Biochemist: An arginine sits on a strand at this site, with both an acidic and a basic antibody side chain beside it. It belongs to the target, Staphylococcus ribosomal protein L7Ae, and the binder is an antibody Fv.

Target sequence: MNEQQFLNFLGLAMRAGKVKTGESVIITEVKKRRLKLVLIASDASESTKNNIINKCNSYQTPYRIVSNRNDLGDALGKGTRVNVGITDQGFAKKLMSMIDE

Starting Fv: VH: EVQLVQSGAEVKKPGASVKVSCKASGYTSPVKEMHWVRQAPGQGLEWIGYIDLGDGKATYARKFQGRVTMTADTSTSTVYMELSSLRSEDTAVYYCARDRPHILNVFAYWGQGTLVTVSS VL: DVQVTQSPSSLSASVGDRVTITCRSSQSSGGGSSSFQISWYLHKPGKAPQLLIYEASRRASGVPDRFSGSGSGTDFTLTISSLQPEDFATYYCQQHLVNSSTFGQGTKVEIK

Predicted starting complex, target first:
């Protein structure tokens, strides 16, 4: 994966209004099946990872463990972020193709 | 190139222990787990458990609790699985496996397998 | 505890045939349908298992496009659209959660 290209594209998704952040927001949106992809920072705590991953699995939402909280936050123009939700299928598909390559 | 190279075949008597090694190279992923899976003759694949290489903690399938121990030596990039109190039904090929990058428990990379034979 | 059942246990087919293997989970998790973390593996005697499909329908790198996966809820399928001589193998589905994994019992595909 090209890390910088991935983070740049994530920034595009944010500017397009297709991103949610915040653990409680992400869990709520996963349960409503509104997220097409959840990104989880590699340096998130094990309890945070497990909680989010369990919800994603239960609600048929793909997840990927990527990057770190500082780089995810910077890509969004925000402070640190340990989880990021993508609401749009097109952006989610492209992000996953960058990660899965 | 991800490679998982396992130790050679073993022949053991009932009641003994066996320790199988798995040396990893070429793996780059934020997911840092090593899994063990076995296949007894004429049987399907059976998950044994995994070790988290970040904190050294292992999680075992209920069937193996109390008989299996997994450890890691980061200086040699080697993971060990030790199975104690061997029975004849523990005769199997034992595989180490690593996750597809970025997703837990999707086994994209496998060792070549280690045959463990338990016989009297 | 999750049970994962494959069907059929074995089958015989000719080169060029369309083959379908099913995987059924006994348990739905959470407030939604069963986990879609379903993977499919190919296993030949004397060789390590090979990942074919993950997340129910995503093809792993280097896997030919004749292999496809589908399904949701508790029912999942692996389809081989045109069976090739090298596809003689045993196929396993796997359902996994964060701290556990369960394989189906396997489906042996024999080529006539």
């Amino acid at each position: 994966m090209n890390e910088q290209q991935f983070l740049n594209f994530l920034g595009l998704a944010m500017r397009a209004g297709k991103v949610k952040t915040g653990e409680s927001v992400i869990i709520t949106e996963v349960k409503k099946r509104r997220l097409k992809l959840v990104l989880i920072a590699s340096d998130a705590s094990e309890s945070t990872k497990n909680n989010i991953i369990n919800k994603c699995n239960s609600y048929q939402t793909p997840y990927r463990i990527v990057s770190n909280r500082n780089d995810l936050g910077d890509a969004l123009g925000k402070g640190t972020r340990v989880n990021v939700g993508i609401t749009d299928q097109g952006f989610a598909k492209k992000l996953m193709s960058m990660i899965d390559e | 190139e991800v490679q998982l190279v396992q130790s050679g075949a073993e022949v053991k008597k009932p009641g003994a222990s066996v320790k199988v090694s798995c040396k990893a190279s070429g793996y780059t992923s934020p997911v840092k787990e090593m899994h063990w899976v076995r296949q007894a003759p004429g049987q399907g694949l059976e998950w044994i458990g995994y070790i988290d290489l970040g904190d050294g903690k292992a999680t075992y399938a209920r069937k193996f609790q109390g008989r299996v121990t997994m450890t890691a030596d980061t200086s040699t990039s080697t993971v060990y699985m030790e199975l104690s109190s061997l029975r004849s039904e523990d005769t199997a090929v034992y595989y180490c496996a690593r996750d597809r990058p970025h997703i837990l428990n999707v086994f994209a990379y496998w060792g070549q397998g280690t045959l463990v034979t338990v016989s009297s | 505890d999750v049970q994962v059942t494959q069907s059929p246990s074995s089958l015989s087919a000719s080169v060029g045939d369309r083959v379908t293997i099913t995987c059924r989970s006994s348990q739905s998790s959470g407030g939604g349908s069963s986990s879609f973390q379903i993977s499919w593996y190919l296993h030949k005697p004397g060789k390590a298992p090979q990942l074919l499909i993950y997340e129910a329908s995503r093809r792993a790198s280097g896997v030919p496009d004749r292999f496809s996966g589908s399904g949701s809820g508790t029912d999942f399928t692996l389809t081989i659209s045109s069976l090739q001589p090298e596809d003689f193998a045993t196929y396993y589905c796997q359902q996994h959660l964060v701290n556990s994994s369960t394989f189906g019992q396997g489906t042996k595909v024999e080529i006539k």

Structural biologist: That is target R64. All structures and binding changes here come from a computer model's assessment of predicted interfaces, not from measurement. HC and LC mark the binder's heavy and light chains, each numbered sequentially.

Biochemist: The first round pairs HC H102M with LC Y54D. What do the original residues touch?

Structural biologist: HC H102, in CDR-H3, lies against target R64, V66 and I99 and hydrogen-bonds to the I65 backbone. Framework residue LC Y54 hydrogen-bonds to target D100. Predicted affinity falls sharply, and the variant cannot be placed reliably. Either loss could be responsible. The starting design remains the reference, our best so far.

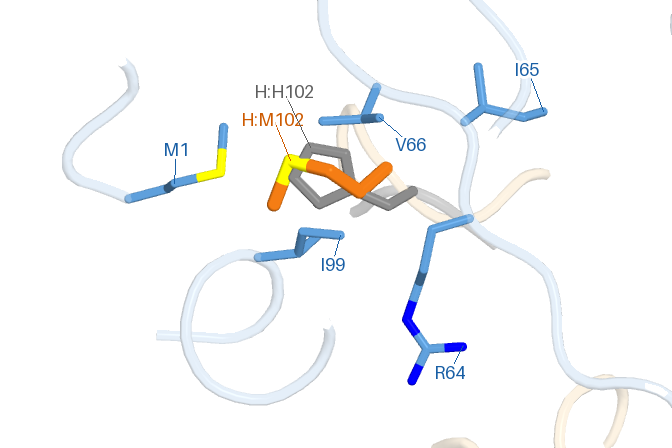
HC H102M near target R64, I65, V66 and I99, with the old side chain gray, the new one orange and target residues blue. In every panel, a dashed line is a polar contact in that particular model; the text counts only contacts that most of the models share.

Biochemist: What about HC L104T with LC E55D?

Structural biologist: HC L104 rests on target I53 and I65, with a backbone hydrogen bond to Y63, while LC E55 in CDR-L2 forms a salt bridge with target R64. Predicted binding is much weaker, with no dependable arrangement. Threonine may cover the hydrophobic patch poorly, or aspartate may not reach the arginine.

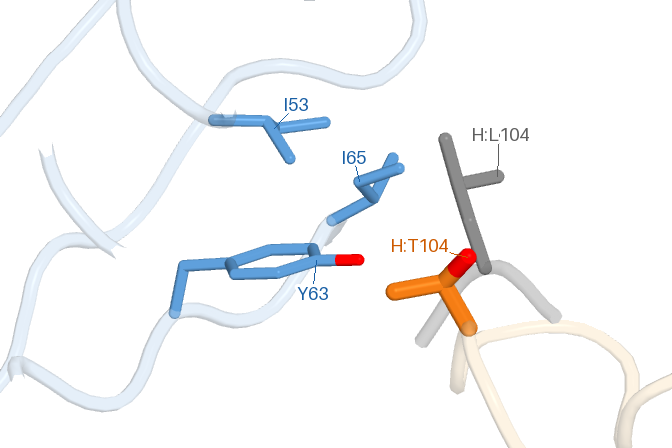
HC L104T overlaid on the reference pose, with target I53, Y63 and I65.

Biochemist: And LC R58D with LC V98N?

Structural biologist: LC R58 touches target M96 and sits near the similarly charged R64. LC V98, in CDR-L3, meets target helix residues N50 and I53. Predicted affinity decreases. LC D58 has no lasting contact, and LC N98 makes a backbone hydrogen bond to target N54, which probably cannot repay the lost packing.

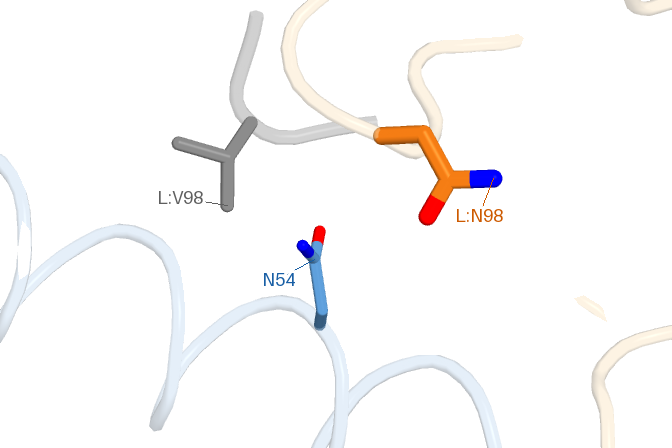
LC V98N beside target N54, with the old binder overlaid on the new pose.

Biochemist: What does LC S33E do in CDR-L1?

Structural biologist: The serine hydrogen-bonds to target Q60. Predicted affinity is about the same, so the reference stands. Glutamate finds no steady partner, and packing is lost between HC P30 and target I65, and HC R100 and target D100. The serine's bond appears dispensable.

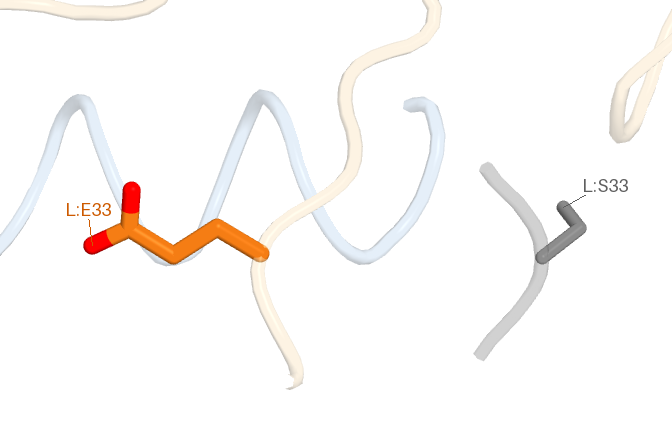
LC S33E, with the old binder overlaid on the new pose.

Biochemist: How about HC D52N in CDR-H2?

Structural biologist: The aspartate sits close to target E46, another negative charge. Predicted affinity rises, making this the reference. Asparagine only grazes E46, so the likely benefit is removing repulsion while keeping a similar shape.

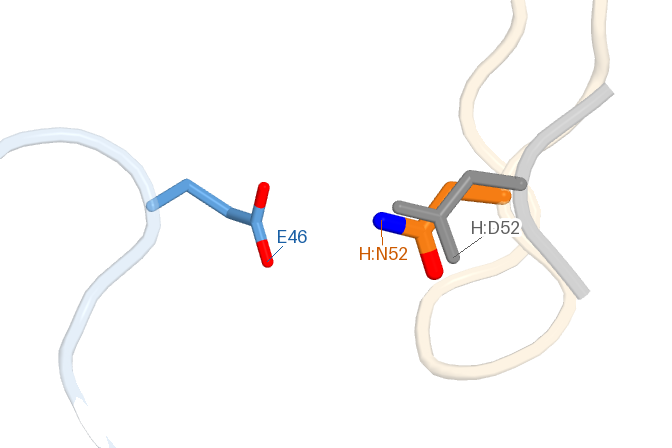
HC D52N beside target E46.

Biochemist: On that background, what happens with LC S33D?

Structural biologist: Here the serine only brushes target S58 and Q60. The variant is expected to be a weaker binder, although aspartate settles against Q60. Its short side chain may hold a charge where it loses water without gaining a partner, which the longer glutamate could avoid.

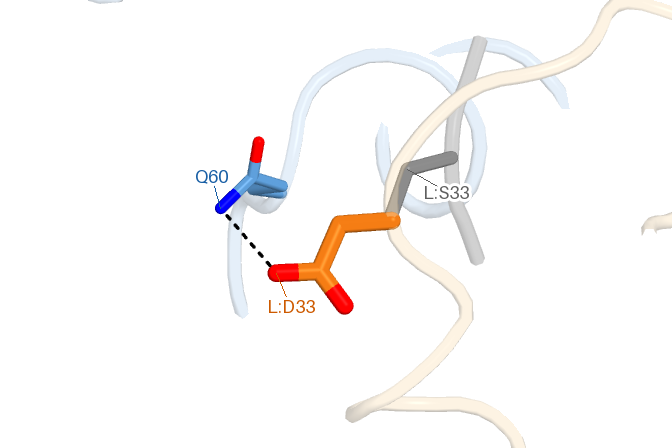
LC S33D beside target Q60.

Biochemist: And next door, LC G32A?

Structural biologist: The glycine has no persistent target contact. Predicted affinity holds level, and the swap is not kept. Alanine makes no steady contact either. LC F36 gains packing with target N57 while LC V98 loses it with target N54, possibly an even trade.

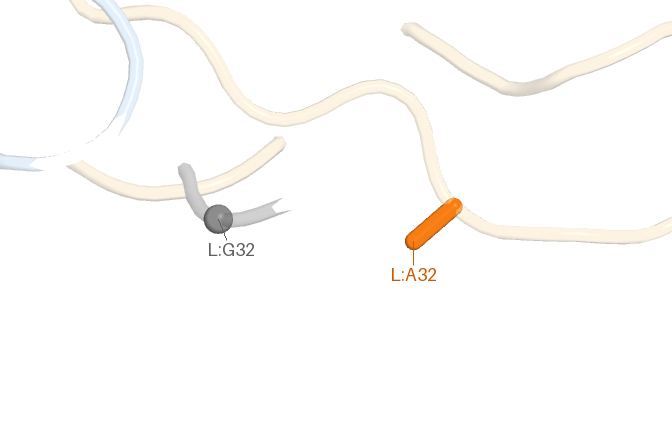
LC G32A, with the old binder overlaid on the new pose.

Biochemist: What comes of LC E55Y?

Structural biologist: This replaces the glutamate paired with target R64. Predicted affinity decreases steeply, and no trustworthy pose emerges. Tyrosine is bulky and uncharged. Together with the round containing LC E55D, this suggests the position needs both negative charge and suitable reach, though only tyrosine is tested alone.

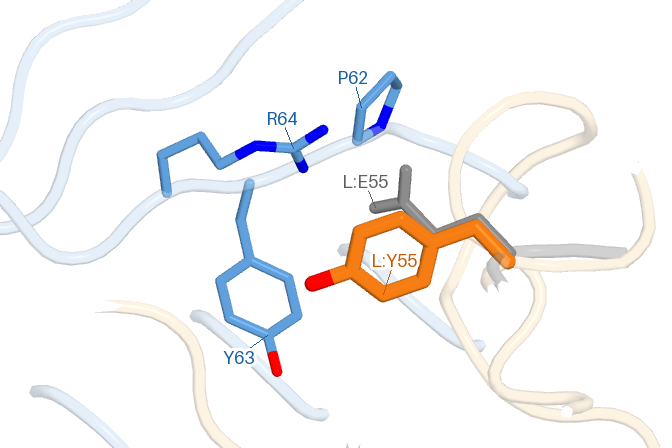
LC E55Y overlaid on the reference pose, with target P62, Y63 and R64.

Biochemist: Next, HC R100S with LC S29L?

Structural biologist: HC R100 lies against target D100 and forms a salt bridge with it, while LC S29 has no regular partner. Predicted binding is essentially unchanged, so neither swap stays. Neither new residue holds a contact, HC P30 and HC H102 lose some packing, and HC E33 approaches the like charge of target E46. The contacts don't explain this tolerance.

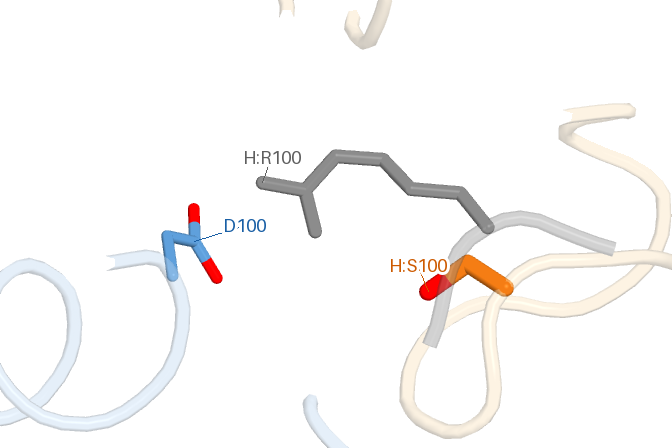
HC R100S with target D100.

Biochemist: What about LC F36L with LC S101A?

Structural biologist: LC F36, in CDR-L1, rests on target loop residues Q60 and T61, and LC S101 in CDR-L3 has no stable contact. Predicted affinity increases, and both swaps enter the reference. Leucine touches target Q60, T61 and P62, while alanine stays unengaged. LC S34 gains packing and a hydrogen bond to the backbone of target N57, as LC Q37 loses its bond to that residue. Leucine may let the loop seat better, but neither swap can be credited alone.

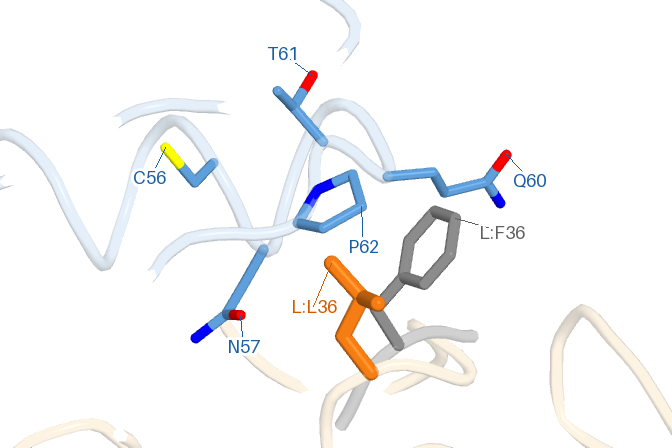
LC F36L among target C56, N57, Q60, T61 and P62.

Biochemist: And LC Y54H?

Structural biologist: The tyrosine now makes only glancing contact with target R64 and D100. Predicted binding is weaker. Histidine skims R64 alone, while HC R100 loses packing with target D100 and nears the positive R64. Tyrosine may help organize this charged cluster.

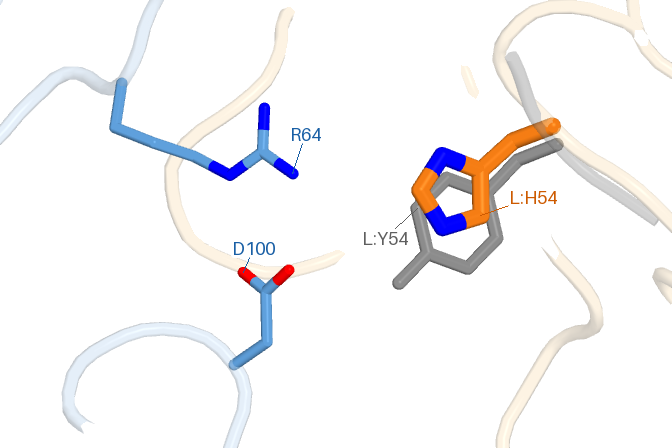
LC Y54H with target R64 and D100.

Biochemist: Back in CDR-H3, what does HC I103D do?

Structural biologist: The isoleucine leans on target R64. Predicted affinity falls a long way, leaving no reliable pose to inspect. An acid beside arginine sounds attractive, but this position probably needs a nonpolar surface against the arginine's hydrocarbon stem.

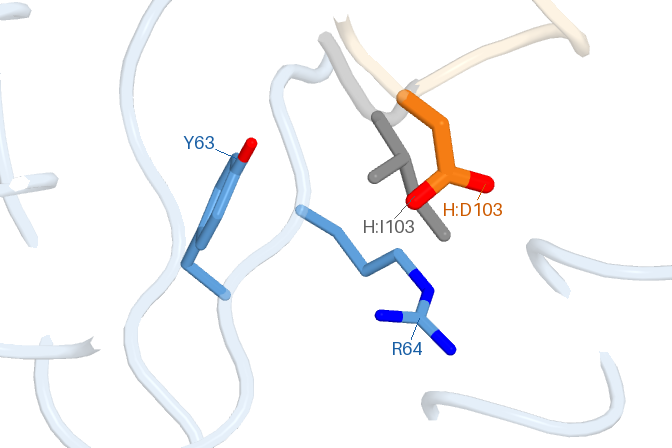
HC I103D overlaid on the reference pose, with target Y63 and R64.

Biochemist: How does HC R100Y fare?

Structural biologist: The arginine engages target D100 through packing, a salt bridge and a hydrogen bond to its backbone. Predicted affinity decreases. Tyrosine scarcely reaches D100, though HC H102 gains packing with target I65. Since serine is tolerated here, at least alongside LC S29L, awkward ring bulk may matter more than lost charge.

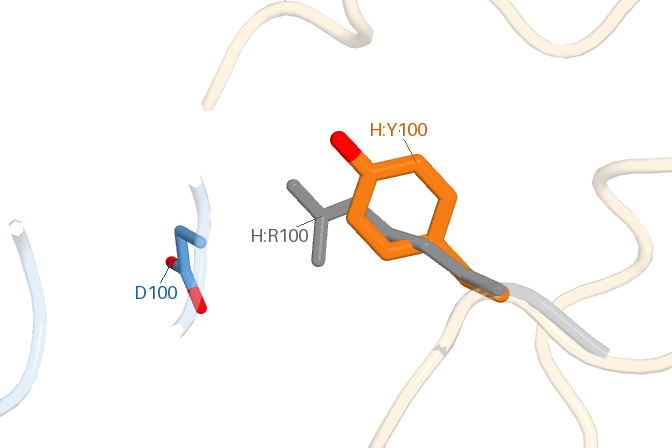
HC R100Y with target D100.

Biochemist: What about HC L104I?

Structural biologist: Leucine covers target I53 and I65 and makes the backbone bond to Y63. The variant is expected to be a stronger binder and becomes the reference. Isoleucine keeps the I53 and Y63 contacts but loses I65, and HC R100 loses packing with target D100. Branching nearer the backbone might favor an extended conformation, but the contacts don't account for the gain.

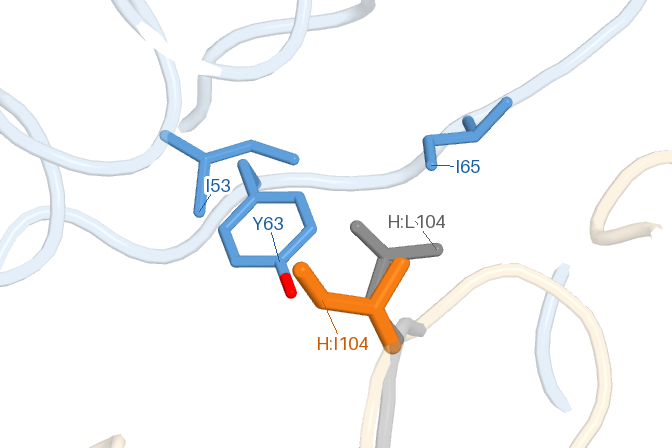
HC L104I with target I53, Y63 and I65.

Biochemist: And HC E33L with LC S29P?

Structural biologist: HC E33, in CDR-H1, is near the negative target E46, and LC S29 has no firm contact. Predicted affinity hardly moves, and the reference stays. Leucine finds no partner, proline brushes target S58, and LC S34 loses its hold on target N57. That loss may cancel any relief from repulsion.

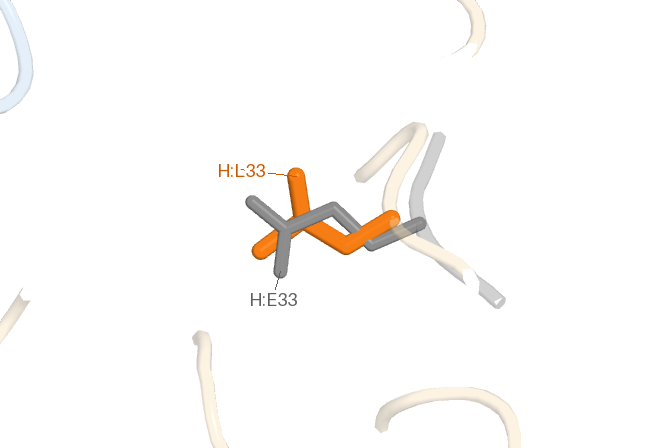
Close-up of HC E33L.

Biochemist: What happens with LC S34G plus LC E55Y?

Structural biologist: LC S34 touches target N57 and bonds to its backbone, and LC E55 supplies the salt bridge to target R64. Predicted binding is far weaker, with no credible placement. LC E55Y does similar damage alone, so the glycine's effect is unknown.

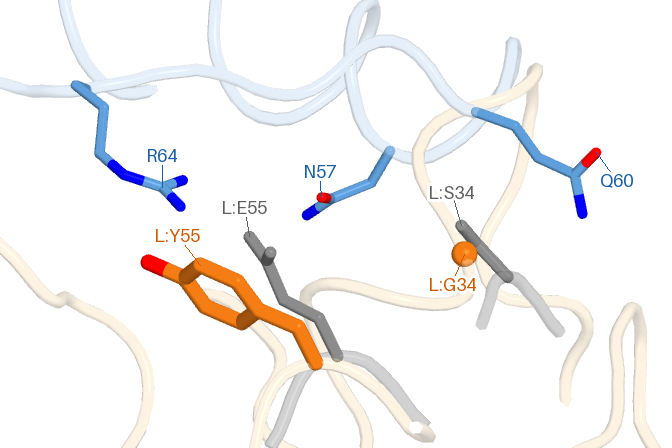
LC E55Y and LC S34G overlaid on the reference pose, with target N57, Q60 and R64.

Biochemist: Which design is best overall?

Structural biologist: The one carrying HC D52N, HC L104I, LC F36L and LC S101A. Its predicted binding is far stronger than the starting design's, with a confidently modelled interface in which HC N52 hydrogen-bonds to target E46.

Final Fv: VH: EVQLVQSGAEVKKPGASVKVSCKASGYTSPVKEMHWVRQAPGQGLEWIGYINLGDGKATYARKFQGRVTMTADTSTSTVYMELSSLRSEDTAVYYCARDRPHIINVFAYWGQGTLVTVSS VL: DVQVTQSPSSLSASVGDRVTITCRSSQSSGGGSSSLQISWYLHKPGKAPQLLIYEASRRASGVPDRFSGSGSGTDFTLTISSLQPEDFATYYCQQHLVNSATFGQGTKVEIK

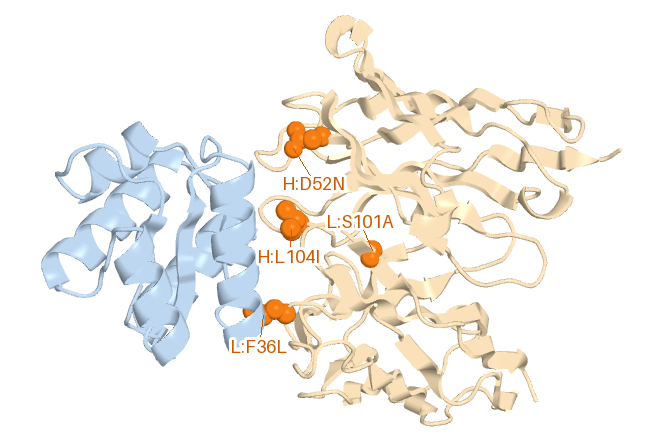
The final complex, with the target pale blue, the binder pale orange and side chains that differ from the start as orange spheres.

Biochemist: So what does this target want from a binder?

Structural biologist: The predictions favor a CDR-H3 that bonds to the target strand at Y63 and I65, with histidine at HC 102, a hydrophobic side chain at HC 103 against target R64, and isoleucine at HC 104 against target I53. Glutamate at LC 55 answers the charge of R64, with tyrosine preferred at LC 54. Arginine at HC 100 pairs with target D100, though that bridge seems less essential.

Around this core, they favor a neutral amide at HC 52 facing target E46. Paired swaps point more tentatively to leucine at LC 36 on the target's Q60 to P62 loop, and valine at LC 98 on its helix. They disfavor aspartate at HC 52, HC 103 or LC 33, and tyrosine at LC 55 or HC 100.